Designing a minibinder against an Lrp/AsnC family transcriptional regulator

The target is an Lrp/AsnC family transcriptional regulator from the TACK group of archaea; the sequence shown may be one domain of it.

Target sequence: MVVKAYILVTLTPGSERKVCRKIAENEEVVEVSELYGEYDALLQVRVSNLRELDTFITDKIRSLPDVYLTSTMIVAKQYKGDR
Starting binder: MSKREKKRIINKIKYYMQLLKDSGKEKYVPKIEKLLKKFEKAKKNDELQELYKKMLYNATTFLLAQ

Every structure here is modelled, and whether a mutation helps, hurts or preserves binding was judged by computation, not by measurement.

Trial 1. Three mutations enter the starting design together: E5R and R8Y in helix 1, and T60F in helix 3. One swaps an acid for a base, one a base for an aromatic ring, and one a small polar side chain for a large ring. Does the trio help?
Prediction: it is harmful, and the starting design remains the best design so far. Binder R8 packs on target T10 and Y68 and forms a salt bridge with target D40; Y8 keeps the packing and hydrogen-bonds to D40 and the backbone of L11. R5 gains a salt bridge with target E38, and F60 packs on target Y36 and G37. However, binder Y16 loses its packing on Y36 and its hydrogen bond to the G37 backbone, and L63 also leaves Y36. The bulk of F60 may disturb these neighbors, though the trial cannot separate the three mutations.

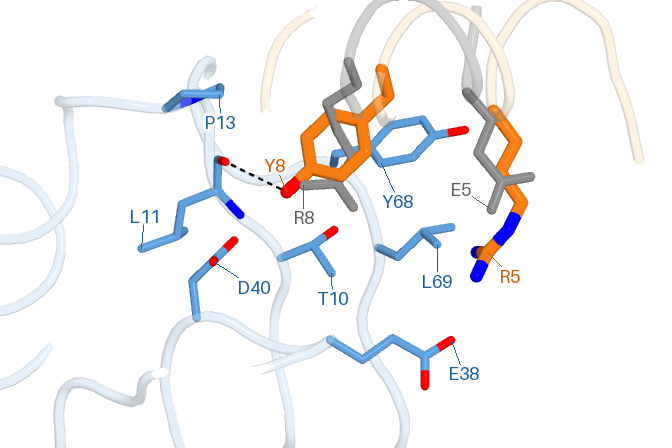
E5R and R8Y near target T10, E38, D40 and Y68, with the old side chains gray, the new ones orange and the target's residues blue. These views use one predicted model apiece and draw its polar contacts as dashes; some don't hold up in repeat predictions, and the text doesn't count them.

Trial 2. Helix 1 of the best design so far takes four mutations: E5L, K12M, Y15N and Y16T. A charge disappears at two positions, and a ring at the other two. What becomes of binding?
Prediction: the set is predicted to weaken binding greatly, so it is dropped. In the best design so far, K12 packs on target P13, hydrogen-bonds to the backbone of G37 and E38, and forms a salt bridge with D40. Y15 packs on P13 and G14, while Y16 packs on Y36 and hydrogen-bonds to the G37 backbone. The model no longer places the variant reliably, so its new contacts cannot be read. A likely factor is that methionine has no charge to offer D40.

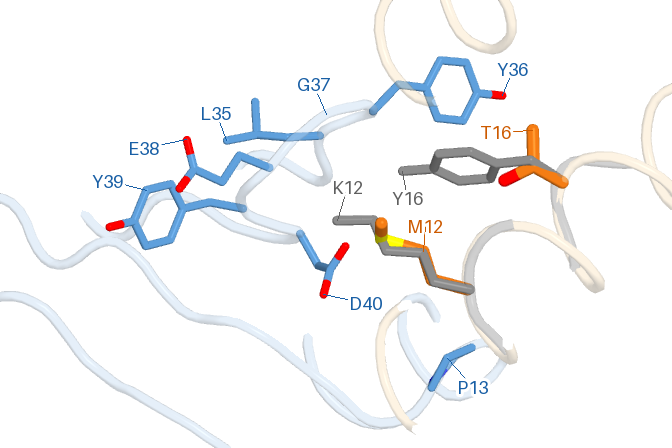
K12M and Y16T laid onto the earlier design's pose, near target P13, Y36, G37 and D40.

Trial 3. The next combination is E5K, R8H and K12P in helix 1 with L56G in helix 3. Can the best design so far absorb it?
Prediction: no, the variant is far inferior by the score and is not carried forward. The residues replaced include R8, with its packing on target T10 and Y68 and its salt bridge with D40; K12, with its own salt bridge to D40; and L56, which packs on G37 and E38. No dependable placement of the variant emerges. Proline and glycine both tend to destabilize helices, which probably contributes, but the blame cannot be divided.

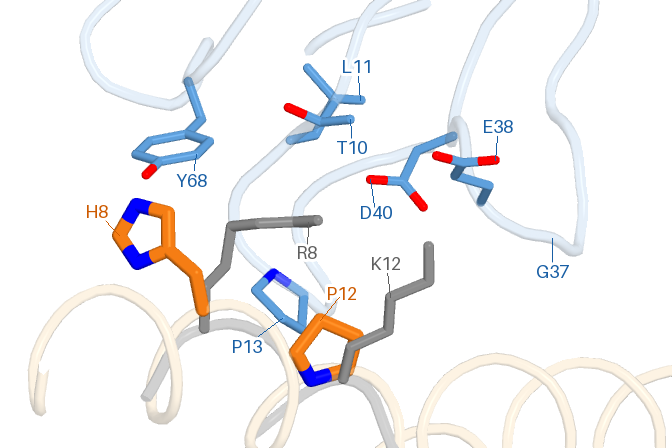
R8H and K12P laid onto the earlier design's pose, near target T10, P13, D40 and Y68.

Trial 4. Y15F in helix 1 removes only a hydroxyl. It arrives with three helix 3 mutations: Y52A, L63F and L64Q. Is the combination tolerated?
Prediction: it is strongly harmful, and the best design so far stands. Y15 packs on target P13 and G14, L63 and L64 both pack on Y36, and Y52 sits lightly against E38. The variant's pose is too uncertain to show what replaces those contacts. Putting polar glutamine where leucine met an aromatic ring may be costly, but the other three mutations could matter as much.

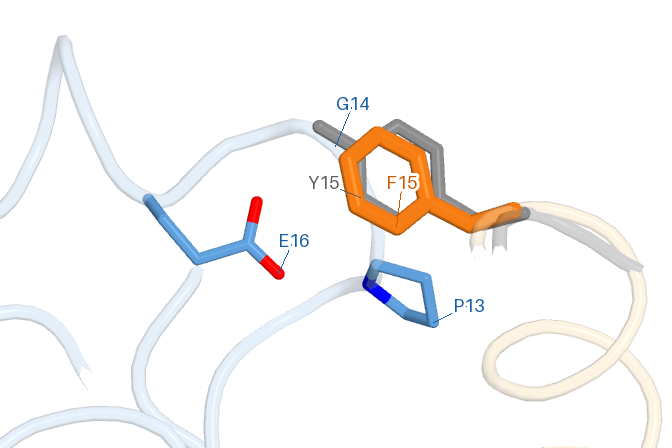
Y15F laid onto the earlier design's pose, near target P13 and G14.

Trial 5. R8Y appears again, now with L19E, also in helix 1, and T60I in helix 3. How does this company suit it?
Prediction: the trio is predicted to strengthen binding by a large margin and becomes the best design so far. Y8 packs on target T10, P13 and Y68 and hydrogen-bonds to D40, replacing arginine's salt bridge. E19 hydrogen-bonds to Y36, which L19 only grazed. I60 packs on Y36, as T60 did, and binder Y52 now packs on E38, although K12 gives up its packing on P13. Tyrosine plausibly suits position 8 because it offers both a ring and a polar group, but the gain belongs to the three mutations together.

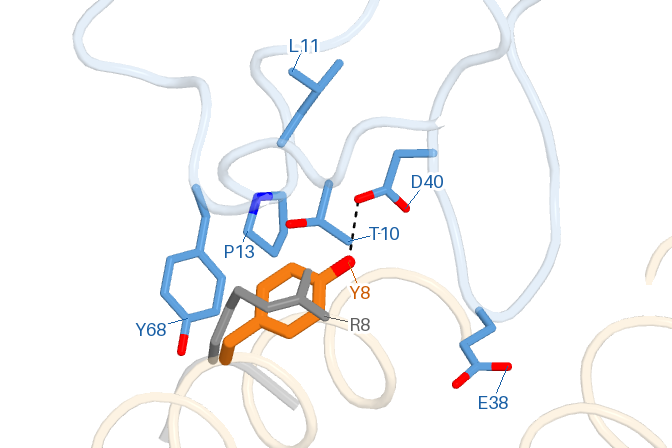
R8Y near target T10, P13, D40 and Y68.

Trial 6. Three mutations fall in helix 1, E5K, Y16I and E19K, and one in helix 3, L63M. Two of them reverse a charge. Do they improve the new best design?
Prediction: they are far from harmless; binding is expected to drop sharply, and the best design so far is kept. Y16 had packed on target Y36 and hydrogen-bonded to the G37 backbone, but I16 holds no steady contact. K19 likewise loses the hydrogen bond E19 made to Y36. K5 only brushes E38 and Y68, where the binder's backbone at E5 had hydrogen-bonded to Y68. M63 still packs on Y36. Isoleucine cannot supply the side-chain hydrogen bond of tyrosine, which may explain part of the loss.

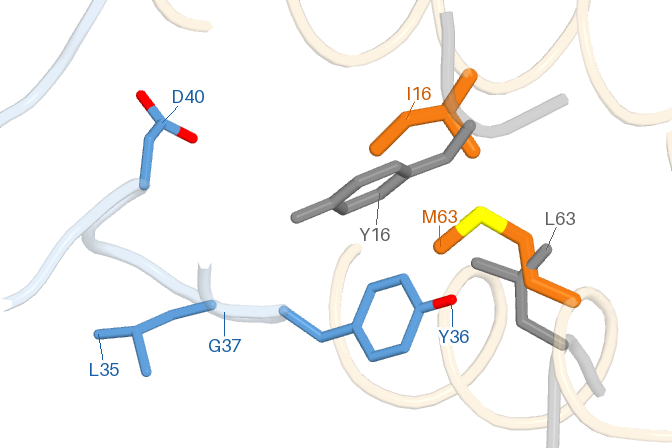
Y16I and L63M near target L35, Y36 and G37.

Trial 7. Three positions of helix 1 become phenylalanine at once: R4F, Y15F and Y16F. Is more aromatic surface an advantage?
Prediction: not here; the variant is much inferior by the score and goes no further. R4 packs on target Y68, Y15 on P13 and G14, and Y16 on Y36, with a hydrogen bond from Y16 to the G37 backbone. The new arrangement is not modelled with confidence. Phenylalanine keeps the ring at position 16 but cannot make that hydrogen bond, a probable contributor.

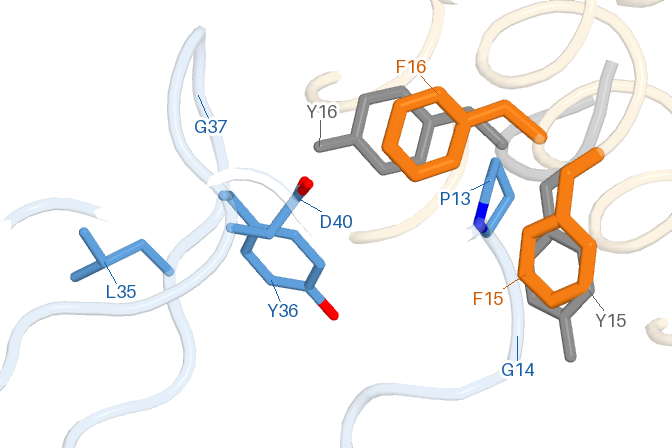
Y15F and Y16F near target P13, G14, Y36 and G37.

Trial 8. E5K and Y16W alter helix 1, and L63A trims a side chain in helix 3. Can a larger ring at position 16 offset a smaller residue at 63?
Prediction: the combination is harmful, though not among the steepest drops, and the best design so far is unchanged. W16 leaves target Y36 and G37 and merely grazes the target's E16. A63 has no steady contact, whereas L63 packed on Y36. E19 loses its hydrogen bond to Y36, and both Y52 and L56 lose packing. Y8 gains contacts with L11, and K12 packs on P13. Alanine is probably too small to cover Y36 as leucine did.

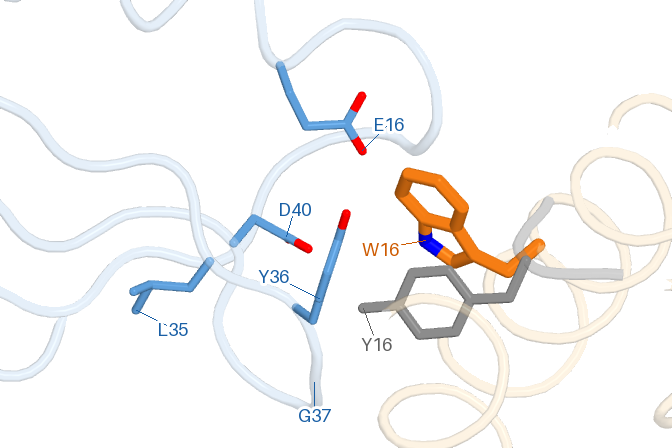
Y16W near target E16, Y36 and G37.

Trial 9. Helix 1 receives R4F and N11V, and helix 3 receives Y52N. Two side chains become more hydrophobic and one less so. Which way does binding go?
Prediction: binding is expected to weaken, so the best design so far holds its place. F4 still packs on target Y68, as R4 did, and V11 packs on P13, which N11 barely reached. N52, by contrast, keeps only a faint contact with E38, where Y52 had packed. Losing that larger aromatic surface may outweigh the gain at P13, but the contacts do not settle the matter.

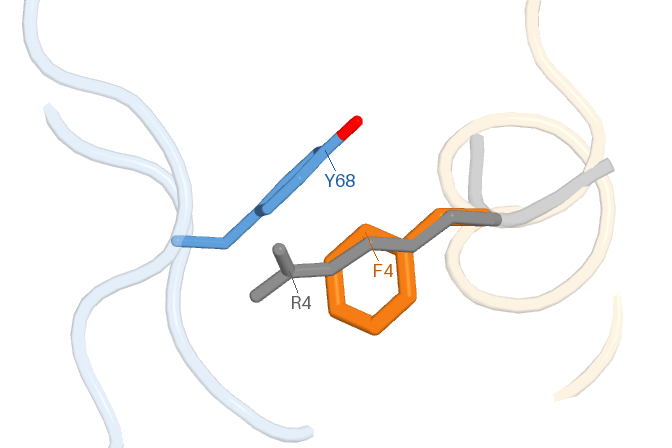
R4F near target Y68.

Trial 10. Y8I and E19Y change helix 1, while I60Y changes helix 3. One tyrosine leaves and two arrive. Is the exchange favorable?
Prediction: it is predicted to be very harmful, and the mutations are set aside. Y8 packs on target T10, P13 and Y68 and hydrogen-bonds to D40; E19 hydrogen-bonds to Y36, and I60 packs on the same residue. The variant has no trustworthy pose from which to read substitutes. Isoleucine could still pack, but it cannot hydrogen-bond to D40 through its side chain, which may be part of the cost.

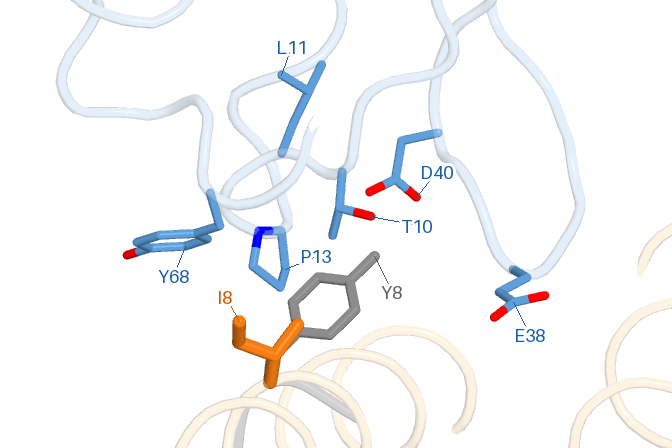
Y8I near target T10, P13, D40 and Y68.

Trial 11. K12L and E19V turn two charged residues of helix 1 hydrophobic, and Y52Q makes a helix 3 position more polar. How does the best design so far respond?
Prediction: poorly; the variant is far inferior by the score and is discarded. K12 hydrogen-bonds to the backbone of target G37 and E38 and forms a salt bridge with D40, E19 hydrogen-bonds to Y36, and Y52 packs on E38. The modelled complex is too unsure to show any new contacts. Leucine has no positive charge to pair with D40, a plausible reason for some of the loss.

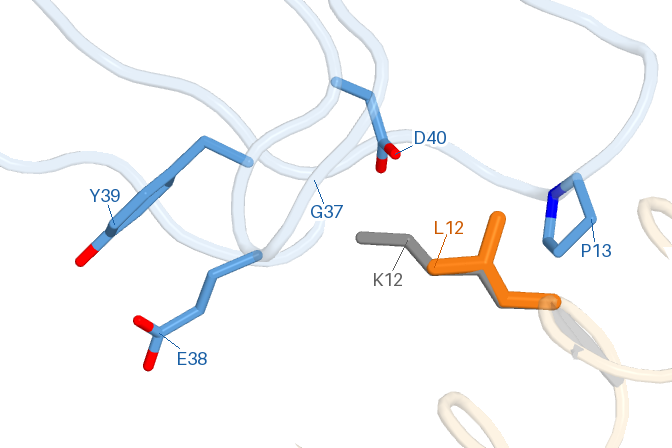
K12L laid onto the earlier design's pose, near target G37, E38 and D40.

Trial 12. Y8E and Y15F modify helix 1, and L56F enlarges a hydrophobic side chain in helix 3. Does this mixture serve the binder?
Prediction: it is strongly harmful, leaving the best design so far in place. Y8 had packed on target T10, P13 and Y68 and hydrogen-bonded to D40, Y15 had packed on P13 and G14, and L56 on G37 and E38. What the new side chains do remains unclear, as the pose is unreliable. Glutamate would bring a negative charge toward the negative D40, so repulsion is a reasonable suspicion.

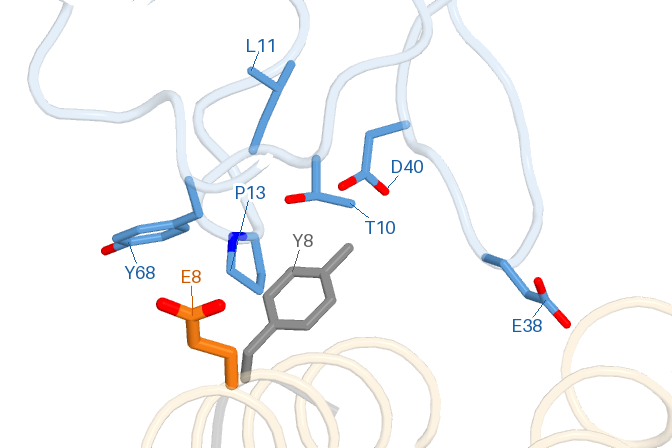
Y8E near target T10, P13, D40 and Y68.

Trial 13. K12E and E19V are made in helix 1, with L56E and L63P in helix 3. Could the redistributed charge work better?
Prediction: no, binding is predicted to weaken greatly, and the set is rejected. K12 supplied a salt bridge to target D40 and hydrogen bonds to the backbone of G37 and E38. E19 hydrogen-bonded to Y36, L56 packed on G37 and E38, and L63 on Y36. The variant cannot be positioned with confidence. Glutamate at position 12 puts like charge near D40, probably one problem among several.

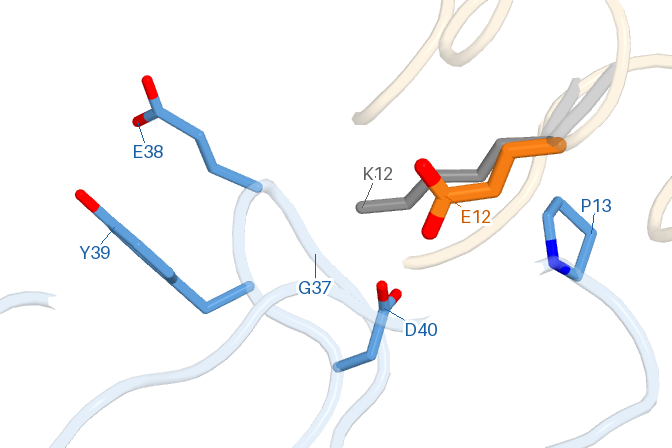
K12E laid onto the earlier design's pose, near target G37, E38 and D40.

Trial 14. E5T and K7E lie in helix 1, and Q49K in helix 3. Does this set move the design up or down?
Prediction: up; the trio is helpful and becomes the best design so far. At position 5 the binder's backbone keeps its hydrogen bond to target Y68, and the T5 side chain adds another. Positions 7 and 49 have no steady target contact before or after. The small, polar threonine may therefore account for some of the improvement, but the effects of K7E and Q49K cannot be excluded.

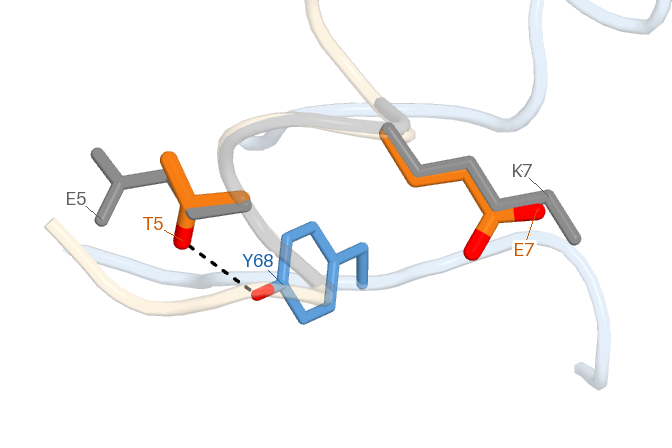
E5T and K7E near target Y68.

Trial 15. Three neighbors in helix 3 change together: I60E, L63H and L64F. Can this more polar, more aromatic group replace the old one?
Prediction: the replacement is far inferior by the score, and the best design so far stays. All three new residues still pack on target Y36, with H63 hydrogen-bonding to it and E60 to the G37 backbone. Yet Y16 in helix 1 loses both its packing on Y36 and its own hydrogen bond to G37. The new side chains may displace Y16, so local gains do not guarantee a better whole.

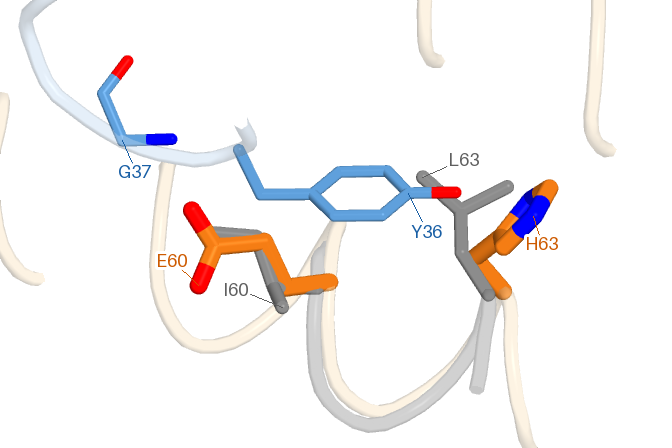
I60E and L63H near target Y36 and G37.

Trial 16. T5I and E19D alter helix 1, and L63F enlarges a side chain in helix 3. Are such modest-looking substitutions harmless?
Prediction: they are markedly harmful together, and none is kept. I5 barely meets target Y68, losing the hydrogen bonds made by both the backbone and the side chain of T5. D19 touches Y36 as lightly as E19 does in this model. F63 still packs on Y36, but neighboring L64 no longer does. Isoleucine's lack of a polar side-chain group probably matters at position 5, though F63 may also be involved.

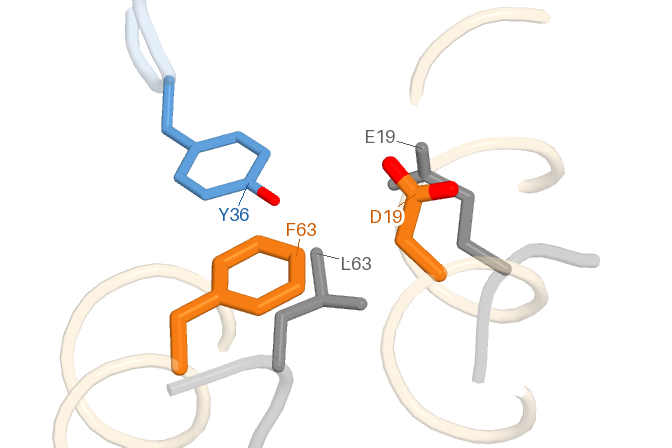
E19D and L63F near target Y36.

Trial 17. I13F and D22E are in helix 1, E47K and Y57D in helix 3. What can they do for the best design so far?
Prediction: they are helpful as a set, giving a new best design so far. None of the four positions has a steady target contact before or after, and K12 even loses its hydrogen bond to the backbone of target E38. The interface contacts therefore do not explain the gain. An effect on the binder's own fold is possible, but nothing here demonstrates it.

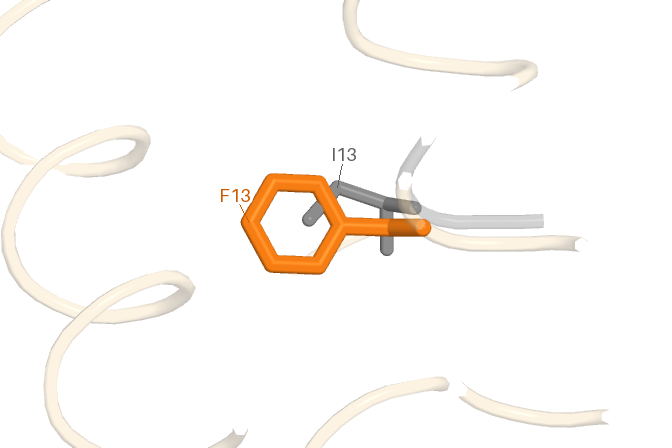
I13F in the binder, with no target residue close enough to be drawn.

Trial 18. Y16R and E19A change helix 1, and L64I makes a subtle change of shape in helix 3. Does the updated design accept them?
Prediction: it does not; a large loss is expected, and the best design so far remains. Y16 packs on target Y36 and hydrogen-bonds to the G37 backbone, E19 packs on and hydrogen-bonds to Y36, and L64 packs there too. The variant yields no settled pose. Alanine cannot replace the side-chain hydrogen bond of E19, a likely but unisolated part of the loss.

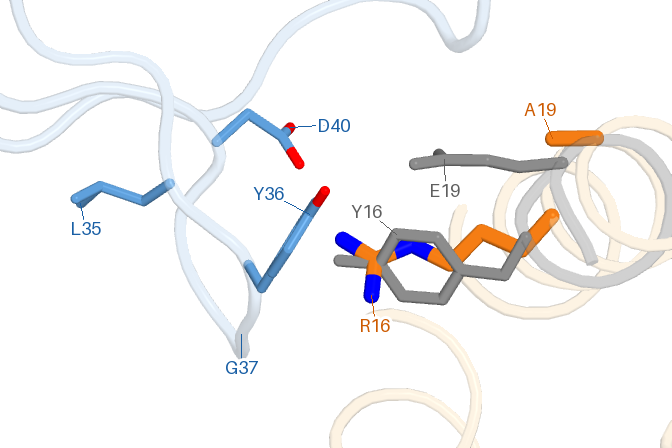
Y16R and E19A near target L35, Y36 and G37.

Trial 19. R4Y and E19K are introduced in helix 1, with L63S in helix 3. Where does this leave the design?
Prediction: well behind; the mutations are strongly harmful together and are not adopted. Y4 gains packing on target T10, E38, Y68 and L69 and a hydrogen bond to E38, while binder K3 forms a salt bridge with E38. But K19 loses Y36, Y8 loses its packing on T10 and its hydrogen bond to D40, and N11 leaves P13. S63 still packs on Y36. The new contacts apparently do not repay those losses.

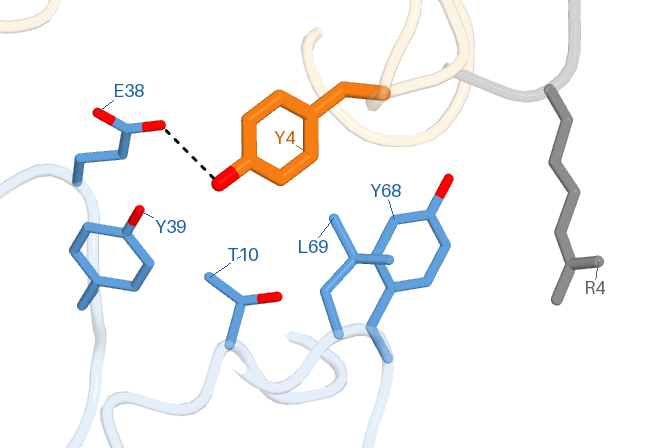
R4Y near target T10, E38 and Y68, with the old binder laid onto the new pose.

The overall best is the design reached in trial 17, predicted to be far better than the start, with a confidently modelled interface.

Final binder: MSKRTKEYIINKFKYYMQELKESGKEKYVPKIEKLLKKFEKAKKNDKLKELYKKMLDNAITFLLAQ

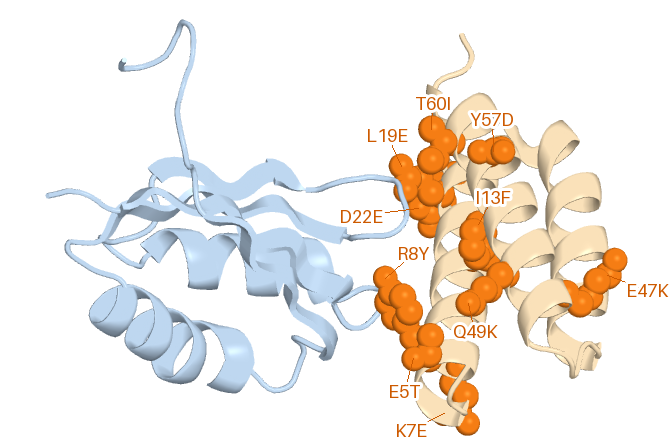
The whole final complex, with the target pale blue, the binder pale orange and the side chains that differ from the start as orange spheres.

What does this target want from a binder? The predictions favor a helix 1 that meets Y68, D40 and the G37 backbone, and a helix 3 that covers Y36. At position 8, tyrosine offers packing and a hydrogen bond to D40, though it succeeded only in the right company. At 12, lysine is favored beside D40; every replacement tried there came in a losing set. Y15 and Y16 are also best kept: even phenylalanine never appeared at either in an improved design. Position 5 favors small, polar threonine, position 19 glutamate, and position 60 isoleucine. Leucine is favored at 56, 63 and 64, as are R4, N11 and Y52 at their positions.

Avoid negative charge facing D40, helix breakers at contact positions, and new contacts bought by displacing Y16 or Y8. Because mutations were always made in groups, these are preferences, not proven single effects. Some gains also came with changes away from the interface, which the contacts alone cannot explain.